# Antibody Fv variants against a nitrite reductase small subunit

The target was the assimilatory nitrite reductase [NAD(P)H] small subunit from Planctomycetia.

Target sequence: MGEWRYLCRVDEVPEGRGRTVDAAGARLAVVRDGEIVAVFFDRCPHAGGSLGSGWIEEGELLCPLHRWRFRLRDGRCTTMPGSSANLVESRVEGGEVWGRIGEG

Starting Fv, with heavy (HC) and light (LC) chains each numbered sequentially: VH: QVQLPESGPRLVKPSETLSLTCSVSGESISNKYVSWTWIRQHPGKGLEWIGNIYFDGITFYSPSLKTRLTISIDTSKNQFYLRLNSATAADTAVYYCARNGAEKGDNGYIDLGVDVWGQGTTVTVSS VL: DIVMTQSPLSLPVTPGEPASISCRSSQSRRSKYPSRFFDWYLQKPGQSPQLLIYLISKRASGVPDRFSGSGSGTYFTLKISRVEAEDVGVYYCMQGTSTTDTFGQGTKVEIK

This is the structural model for those sequences.
């Protein structure tokens, strides 16, 4: 559902942290933990914190507003089970991060 | 301006419950961006974080106090509360209520640290 | 969880000279990245604490630019480029994780 869009280069994302990217009318968070790259819609589901302004704590993405943590694999919140961040299908090719984004 | 007066009994007997109220003025306690925080300072000692509460009732507690600690919120009174059960002399301290603020950055709100503090109230736990 | 070790615990200063306070965090060994929730607070004599620095290096509103914060890994520093008499008091570092906040022991800054 949606089209593949270039987001940023891997080396533009600080190790263990995130970066925000605007693409296809959406604001996205690109985060990196070593070889793992994950992409989310930027808005934290709790109160709208910026996930791309967050960092990795114990292998999970920490929202910098209220410190909720989300799994990189599936976006599920470990702080408040039953909640999730909006994970975006992504891939890394040639040092470039791509995300699959619907029409926006 | 935001003000955070603390109130409650200043003397508590050992084994009883220490209870304090923070009355928030100048801002709605339902502000979804901030958290409401209790911090204490023992006589002649440094600061100790107790815990916090968010607009939706979610709390985080200091591990050393967690088994005795309840923080709650009443949005209709614009107040939040501290209850610490089974008080001992080690709970004698100045208690601050505080706001952990938030600032709007380019990409959304972020945690700003504890930017508003009450004046503090001394609670003594003694027979 | 976290132990915050401030150094020095007492810092006599001369107005006009620089001062530096450090803080070392024992942050969880399972976390390979430092928490960026790192603040500095000043408690002036007879007053409630006040926020100086948040997110390691950002100055809070109204804080003079002679105060700066930095940090890397588990080691963090507050610097005052030129101490003024109004800067006396107790300085606290604080680091937060997803679940807890922890203060250092405090550094008492006073005029010698």
């Amino acid at each position: 559902m949606g089209e593949w869009r270039y987001l940023c280069r891997v080396d533009e994302v600080p190790e263990g942290r995130g970066r925000t990217v605007d693409a296809a009318g959406a604001r996205l968070a690109v985060v990196r933990d070593g070889e793992i790259v994950a992409v989310f819609f930027d808005r934290c589901p709790h109160a709208g914190g910026s996930l791309g302004s967050g960092w990795i704590e114990e292998g999970e993405l920490l929202c910098p507003l209220h410190r909720w943590r989300f799994r990189l694999r599936d976006g599920r919140c470990t702080t408040m089970p039953g909640s999730s961040a909006n994970l975006v299908e992504s891939r890394v090719e040639g040092g470039e991060v791509w995300g699959r984004i619907g029409e926006g | 301006q935001v003000q955070l007066p603390e109130s409650g009994p200043r003397l508590v007997k050992p084994s009883e419950t220490l209870s304090l109220t923070c009355s928030v003025s100048g801002e709605s306690i339902s502000n979804k961006y901030v958290s409401w925080t209790w911090i204490r300072q023992h006589p002649g000692k440094g600061l100790e974080w107790i815990g916090n509460i968010y607009f939706d009732g979610i709390t985080f507690y200091s591990p050393s106090l967690k088994t005795r600690l309840t923080i709650s919120i009443d949005t209709s009174k614009n107040q939040f509360y501290l209850r610490l059960n089974s008080a001992t002399a080690a709970d004698t301290a100045v208690y601050y209520c505080a706001r952990n603020g938030a600032e709007k950055g380019d990409n959304g709100y972020i945690d700003l640290g504890v930017d508003v503090w009450g004046q503090g109230t001394t609670v003594t736990v003694s027979s | 969880d976290i132990v915050m070790t401030q150094s020095p615990l007492s810092l006599p200063v001369t107005p006009g000279e620089p001062a530096s306070i450090s803080c070392r965090s024992s942050q969880s060994r399972r976390s390979k990245y430092p928490s960026r929730f790192f603040d500095w607070y000043l408690q002036k004599p007879g007053q409630s604490p006040q926020l100086l620095i948040y997110l390691i290096s950002k100055r809070a509103s109204g804080v003079p630019d002679r105060f700066s914060g930095s940090g890397s890994g588990t080691y963090f520093t507050l610097k005052i480029s030129r101490v003024e008499a109004e800067d006396v008091g107790v300085y606290y570092c604080m680091q937060g994780t997803s679940t807890t906040d922890t203060f250092g022991q405090g550094t008492k800054v006073e005029i010698k």

All structures and binding outcomes here were predicted by computer, not measured.

Variant 1. The starting design, which served as the first reference, received HC Y54N, HC F55P and LC Y33F. In CDR-H2, Tyr54 rested on target His66 and Phe55 grazed target His46. In CDR-L1, Tyr33 lay against target Gly16 and Ile56 and hydrogen-bonded to Glu15, Asp33 and the Gly34 backbone. Compared with the reference, the mutations produced far looser predicted binding. The complex could not be modelled reliably. Losing the LC Tyr33 hydroxyl or reshaping CDR-H2 could each have been responsible.

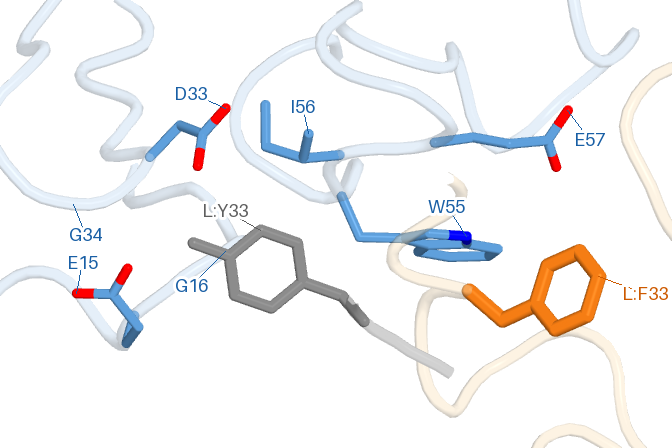
LC Y33F laid onto the reference pose near target Glu15, Asp33 and Gly34, with the old side chain gray, the new one orange and target residues blue. In every panel, a dashed line is a polar contact in that particular model; the text counts only contacts that most of the models share.

Variant 2. HC A102N changed a CDR-H3 alanine that brushed target Leu65, and LC T97Q changed a CDR-L3 threonine whose backbone hydrogen-bonded to target Arg67. The prediction, in short: likely much worse binding. No dependable pose emerged, so it was only a guess that one of the larger amide side chains lacked room.

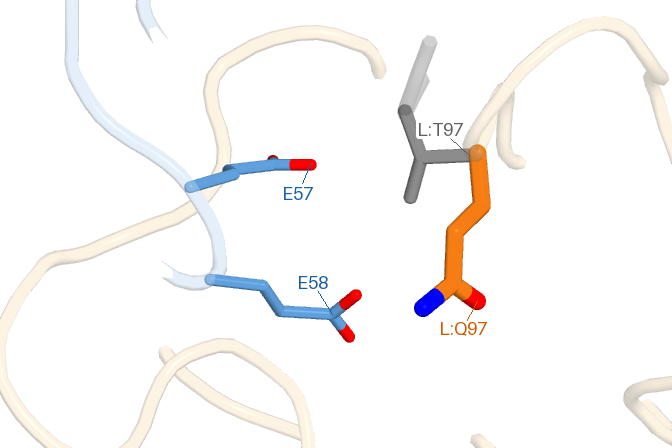
LC T97Q with target Glu57 and Glu58.

Variant 3. HC N107G and D111S, both in CDR-H3, were combined with LC S31R in CDR-L1. HC Asn107 hydrogen-bonded to target Thr20 and Arg27. HC Asp111 made a salt bridge to target Arg67, touched Leu65 and shared a backbone hydrogen bond with Pro64. LC Ser31 skimmed target Ile56, Glu57 and Glu58. With these mutations, recognition was expected to deteriorate. HC Gly107 made only glancing contacts and HC Ser111 kept just the backbone bond. LC Arg31 gained a salt bridge to target Glu57, while LC Ser98 lost a hydrogen bond there. The CDR-H3 losses probably outweighed the new charge pair.

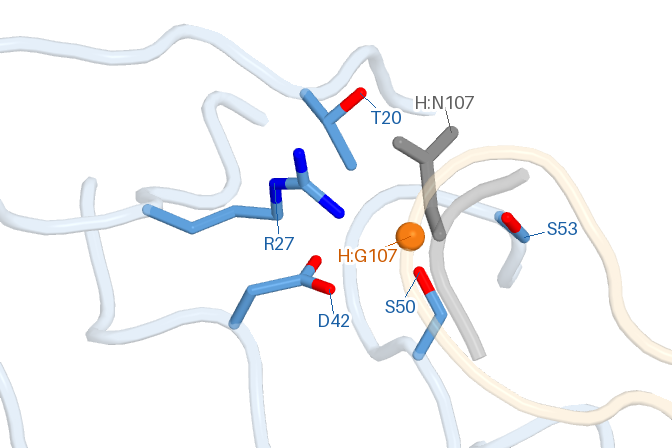
HC N107G with target Thr20, Arg27, Asp42, Ser50 and Ser53.

Variant 4. HC N100Y and D111W both lay in CDR-H3, where Asn100 hardly reached target Arg67 and Asp111 held target Pro64, Leu65 and Arg67. Relative to the reference, the pair gave looser modelled binding. HC Tyr100 remained marginal. HC Trp111 spread over target Leu65, His66 and Arg67 and made new hydrogen bonds, but the Pro64 backbone bond and the salt bridge disappeared, as did the bonds from LC Ser98 to target Glu57. The added surface apparently did not repay what it displaced.

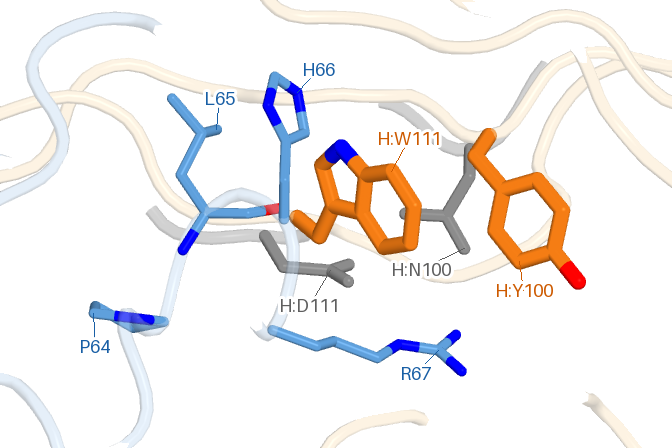
HC D111W and N100Y with target Pro64 through Arg67.

Variant 5. HC Y109W replaced a CDR-H3 ring lying on target Leu65, while LC R30P and S31D replaced CDR-L1 residues in faint contact around target Glu58. In brief, the forecast was worse binding. HC Trp109 still lay on Leu65, and neither new LC residue held a lasting contact. The contacts explained little, although proline may have constrained the loop and aspartate may have been repelled by target Glu57 and Glu58.

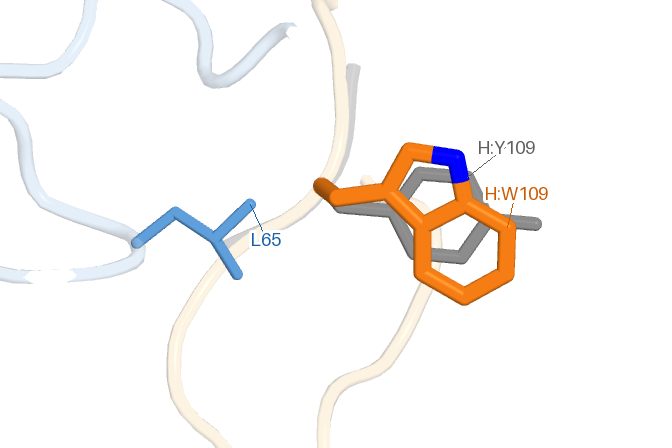
HC Y109W with target Leu65.

Variant 6. The mutations were HC D56E, HC N107Y and LC I56L. HC Asp56 in CDR-H2 hydrogen-bonded to target His46, HC Asn107 bonded to target Thr20 and Arg27, and LC Ile56 in CDR-L2 had no stable partner. Once they were made, recognition was predicted to improve, and this variant became the reference. HC Glu56 kept the His46 bond, and HC Tyr107 lay against Thr20 and Arg27 without hydrogen bonds. HC Tyr54 and Phe60 gained contact with target His46 and Met80, respectively. LC Ser35 took over from LC Ser98 at target Glu57, and HC Lys32 lost a backbone bond to target His66. A flat ring suits an arginine side chain, making Tyr107 a plausible contributor, though it was not tested alone.

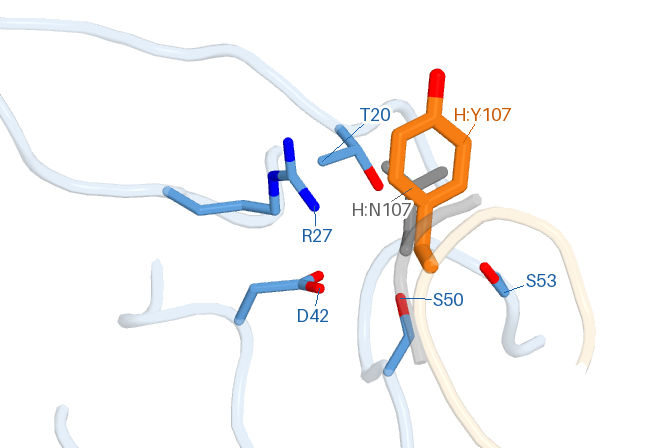
HC N107Y with target Thr20, Arg27 and their neighbours.

Variant 7. HC D111G removed the carboxylate paired with target Arg67, and LC G96L added a side chain at a CDR-L3 position that only grazed that arginine. Against the reference, the pair produced tighter computed binding, and both were carried forward. HC Gly111 retained the backbone bond to target Pro64, LC Leu96 pressed against Arg67, and HC Tyr33 replaced HC Tyr109 on target Leu65. The salt bridge was thus dispensable in this setting. Glycine may have made room for leucine to cover the arginine.

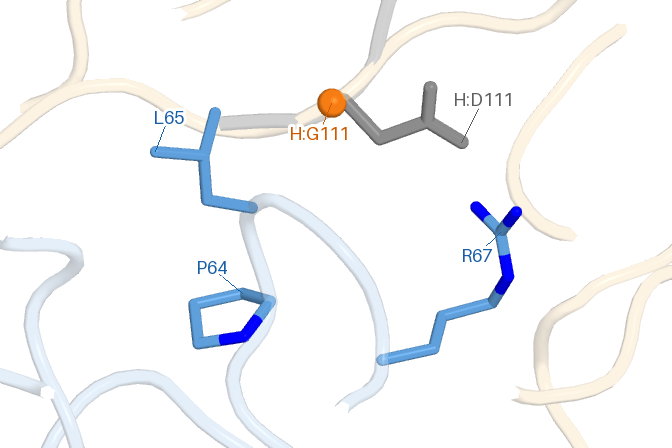
HC D111G with target Pro64, Leu65 and Arg67.

Variant 8. HC Y107G was joined by LC S31T and F37Y in CDR-L1. HC Tyr107 covered target Thr20 and Arg27, the LC Ser31 backbone bonded to target Glu58, and LC Phe37 nestled among target Trp55, Leu62 and Arg67. The short version: much worse predicted binding. The Fv shifted on the target. LC Tyr37 bonded to the target Ser53 backbone and left Leu62 and Arg67, LC Thr31 touched target Glu57, and HC Gly107 made little contact. Both the missing HC ring and a hydroxyl added at a largely nonpolar site could have contributed.

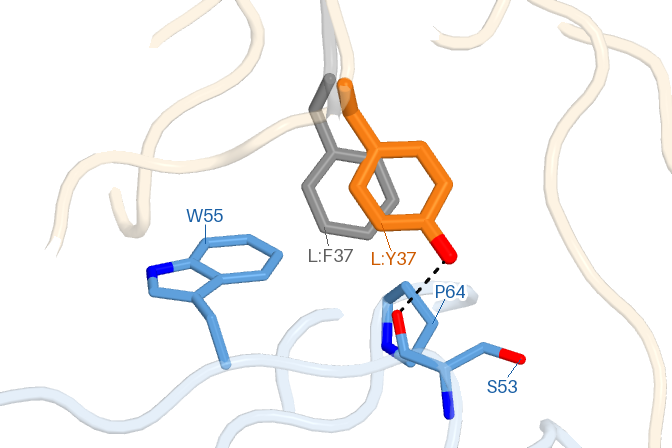
LC F37Y with target Ser53, Trp55 and Pro64, the earlier binder laid onto the new pose.

Variant 9. HC V34Y, E56N and G111I altered each heavy-chain CDR. HC Val34 brushed target His66, HC Glu56 bonded to target His46, and HC Gly111 paired with the target Pro64 backbone. With all three in place, recognition was expected to deteriorate sharply. HC Tyr34 added no firm contact and HC Asn56 lost the His46 bond. HC Ile111 leaned on target Leu65 and Arg67 without the backbone bond, and LC Ser98 lost its Arg67 contact and its bond to target Thr79. The branched isoleucine may have crowded this region.

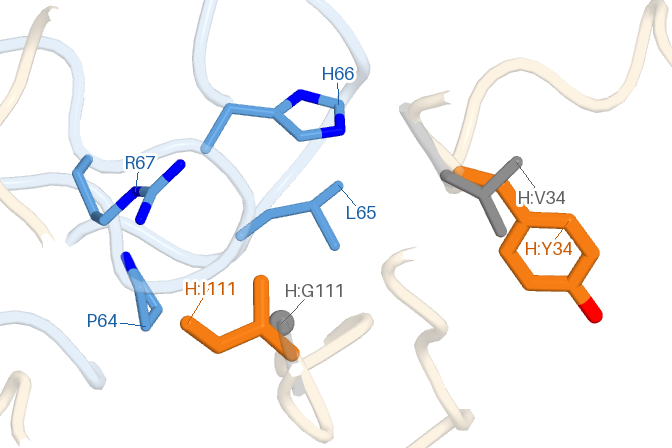
HC G111I and V34Y with target Pro64 through Arg67.

Variant 10. HC Y33T shortened a CDR-H1 residue that touched target Leu65 and bonded through its backbone to His66. LC L55T changed a CDR-L2 leucine resting on target Trp55. The pair produced predicted binding about equivalent to the reference and was not kept. HC Thr33 lost the Leu65 contact but preserved the backbone bond, and LC Thr55 still reached Trp55, suggesting that neither original side chain was essential.

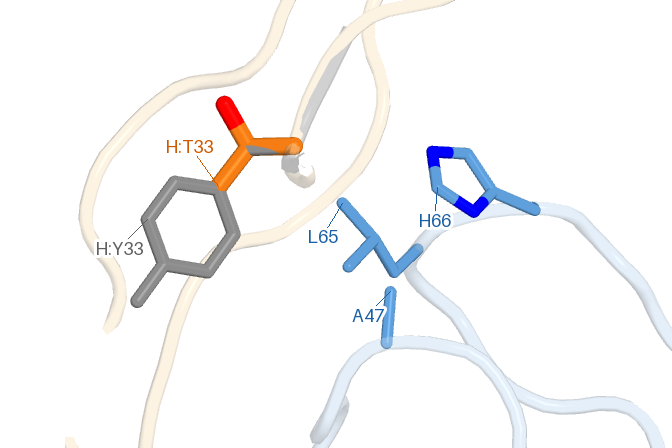
HC Y33T with target Ala47, Leu65 and His66.

Variant 11. HC Y107D and G111Y came with LC K58N. HC Tyr107 sat on target Thr20 and Arg27, HC Gly111 bonded to target Pro64, and LC Lys58 in CDR-L2 had no consistent contact. The computed verdict: likely worse binding. HC Asp107 formed a salt bridge with Arg27, HC Tyr111 kept the backbone bond, and LC Asn58 stayed unengaged. Charge pairing may have been a poor substitute for the ring, or bulk at HC 111 may have disturbed HC Tyr33, which left target Leu65.

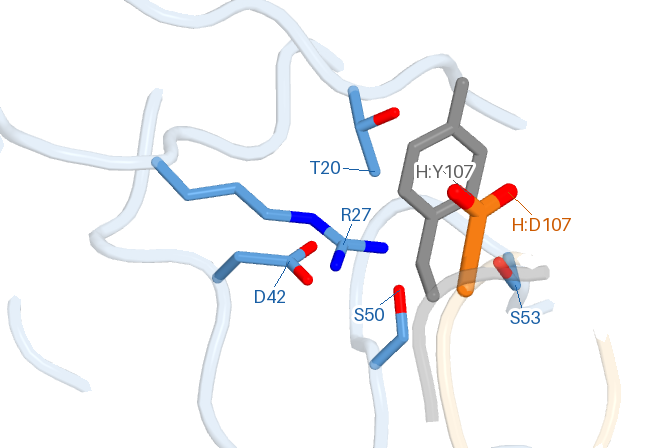
HC Y107D with target Thr20, Arg27 and Asp42.

Variant 12. HC I110L changed the CDR-H3 residue resting on target Pro64. LC S98I changed a CDR-L3 serine that fitted against target Arg67, Arg69 and Thr79 and hydrogen-bonded to the last. Given these mutations, recognition was predicted to deteriorate. HC Leu110 still met Pro64, but LC Ile98 only skimmed Arg69, and LC Thr97 lost its backbone bond to Arg67. This polar site probably suited a small hydroxyl side chain, although the HC mutation could also have mattered.

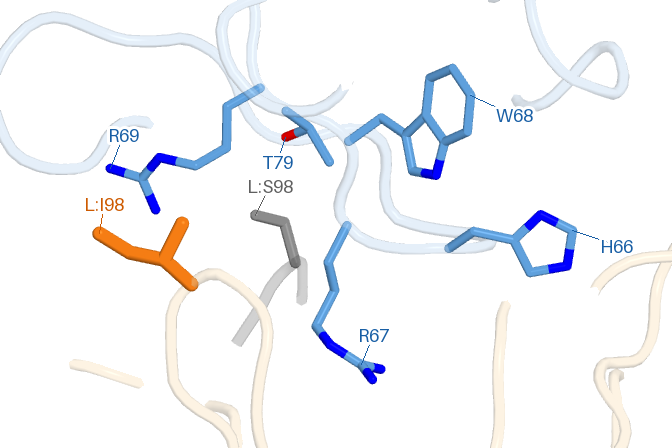
LC S98I with target Arg67, Arg69 and Thr79.

Variant 13. HC N100H altered a residue with no persistent target contact, and LC R36V altered a CDR-L1 arginine lying on target Trp55. Compared with the reference, they gave tighter modelled binding, and the variant became the new reference. HC His100 remained unengaged, LC Val36 kept the Trp55 contact, and LC Phe37 gained one with target Glu57. LC Arg36 had approached target Arg17 in several earlier models, though not in the outgoing reference, so relief of repulsion was possible. The contacts did not settle the cause.

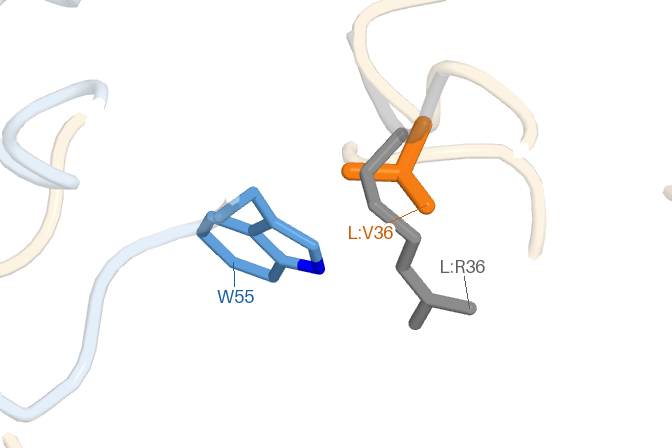
LC R36V with target Trp55.

Variant 14. HC I110L was combined with LC R29K and V36L. HC Ile110 touched target Pro64, LC Arg29 in CDR-L1 formed a salt bridge with target Glu57, and LC Val36 touched target Trp55. In short, much worse binding was predicted. Both leucines kept their partners, but LC Lys29 lost the bridge, LC Phe37 left Glu57, and HC Lys32 left target Ala47. Lysine may have lacked arginine's reach, and the altered branching of the leucines may have added to the cost.

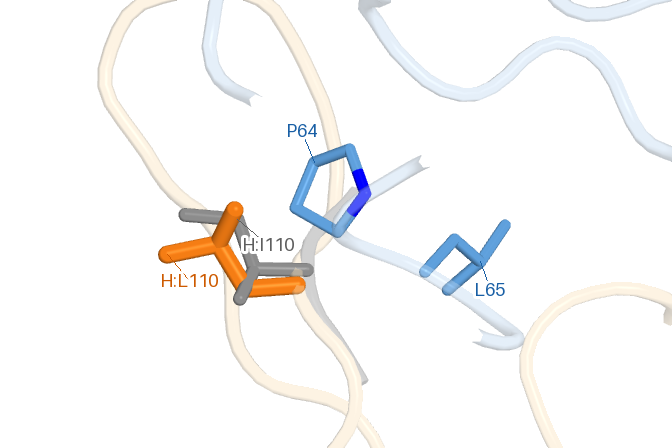
HC I110L with target Pro64 and Leu65.

Variant 15. HC Y107G removed the ring on target Thr20 and Arg27, and LC V36R restored arginine where valine met target Trp55. With both made, recognition was expected to deteriorate greatly. HC Gly107 offered only a backbone bond to target Ser50. LC Arg36 still touched Trp55 but also lay against the like-charged target Arg17. Lost packing and charge repulsion were both plausible causes.

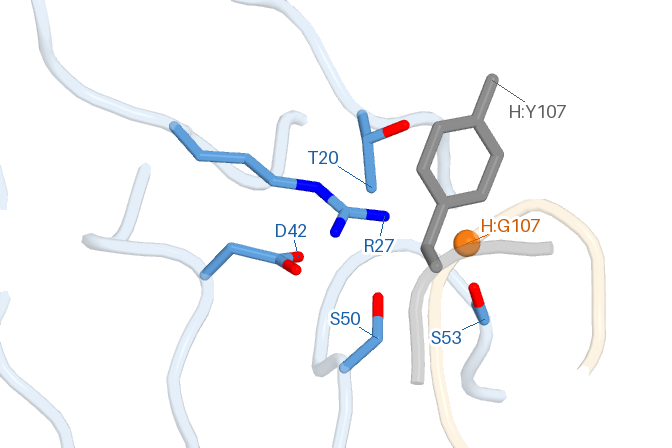
HC Y107G with target Thr20, Arg27 and Ser50.

Variant 16. HC I58G removed a CDR-H2 side chain seated on target Trp68 and Met80, and LC K32W replaced a CDR-L1 lysine paired with target Asp33. Set against the reference, these produced far looser predicted binding. HC Gly58 no longer engaged the target, and LC Trp32 leaned on target Glu15 with no salt bridge. Contacts gained by HC Phe55 with target His46 and LC Asp101 with target Arg67 apparently could not replace the lost hydrophobic packing and charge pair.

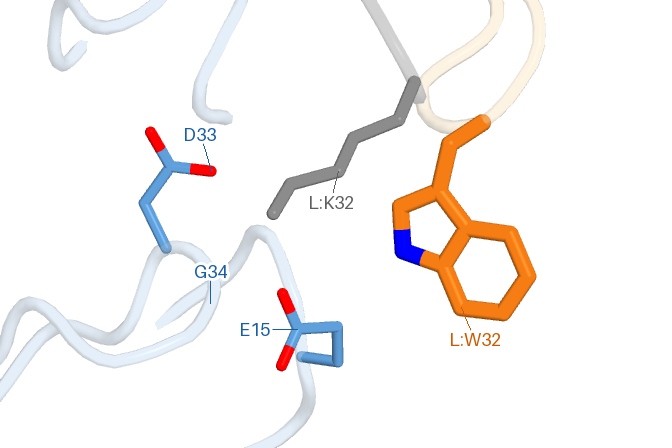
LC K32W with target Glu15, Asp33 and Gly34.

The best design was variant 13, predicted to bind far better than the start, with a confidently modelled interface. It carried HC D56E, N100H, N107Y and D111G, and LC R36V, I56L and G96L.

Final sequence: VH: QVQLPESGPRLVKPSETLSLTCSVSGESISNKYVSWTWIRQHPGKGLEWIGNIYFEGITFYSPSLKTRLTISIDTSKNQFYLRLNSATAADTAVYYCARHGAEKGDYGYIGLGVDVWGQGTTVTVSS VL: DIVMTQSPLSLPVTPGEPASISCRSSQSRRSKYPSVFFDWYLQKPGQSPQLLIYLLSKRASGVPDRFSGSGSGTYFTLKISRVEAEDVGVYYCMQLTSTTDTFGQGTKVEIK

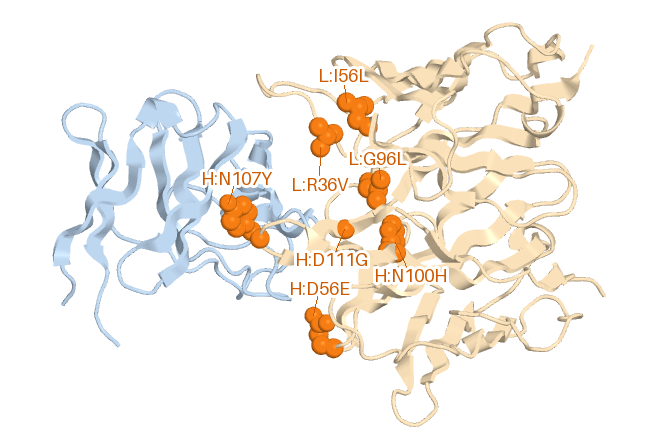
The whole final complex, with the target pale blue, the binder pale orange and side chains that differ from the start as orange spheres.

Because mutations always came in groups, the preferences at single positions were inferences. Along target Pro64 to Arg69, the predictions favored a close fit: HC Gly111 bonded to the Pro64 backbone, LC Leu96 on Arg67, HC Ile110 on Pro64, and a small polar LC Ser98 reaching Thr79. They favored an aromatic ring at HC 107 over target Thr20 and Arg27, hydrophobic HC Ile58 on target Trp68 and Met80, and nonpolar LC Val36 and Phe37 around target Trp55. The preferred designs also kept HC Tyr54 and an acidic HC 56 at target His46, the hydrogen bonds of LC Tyr33, and basic LC Arg29 and Lys32 facing target Glu57 and Asp33.

The predictions disfavored variants with glycine or aspartate at HC 107, bulk at HC 111, leucine at HC 110, glycine at HC 58, a hydroxyl on the LC 37 ring, a hydrophobic LC 98, or a positive charge beside target Arg17.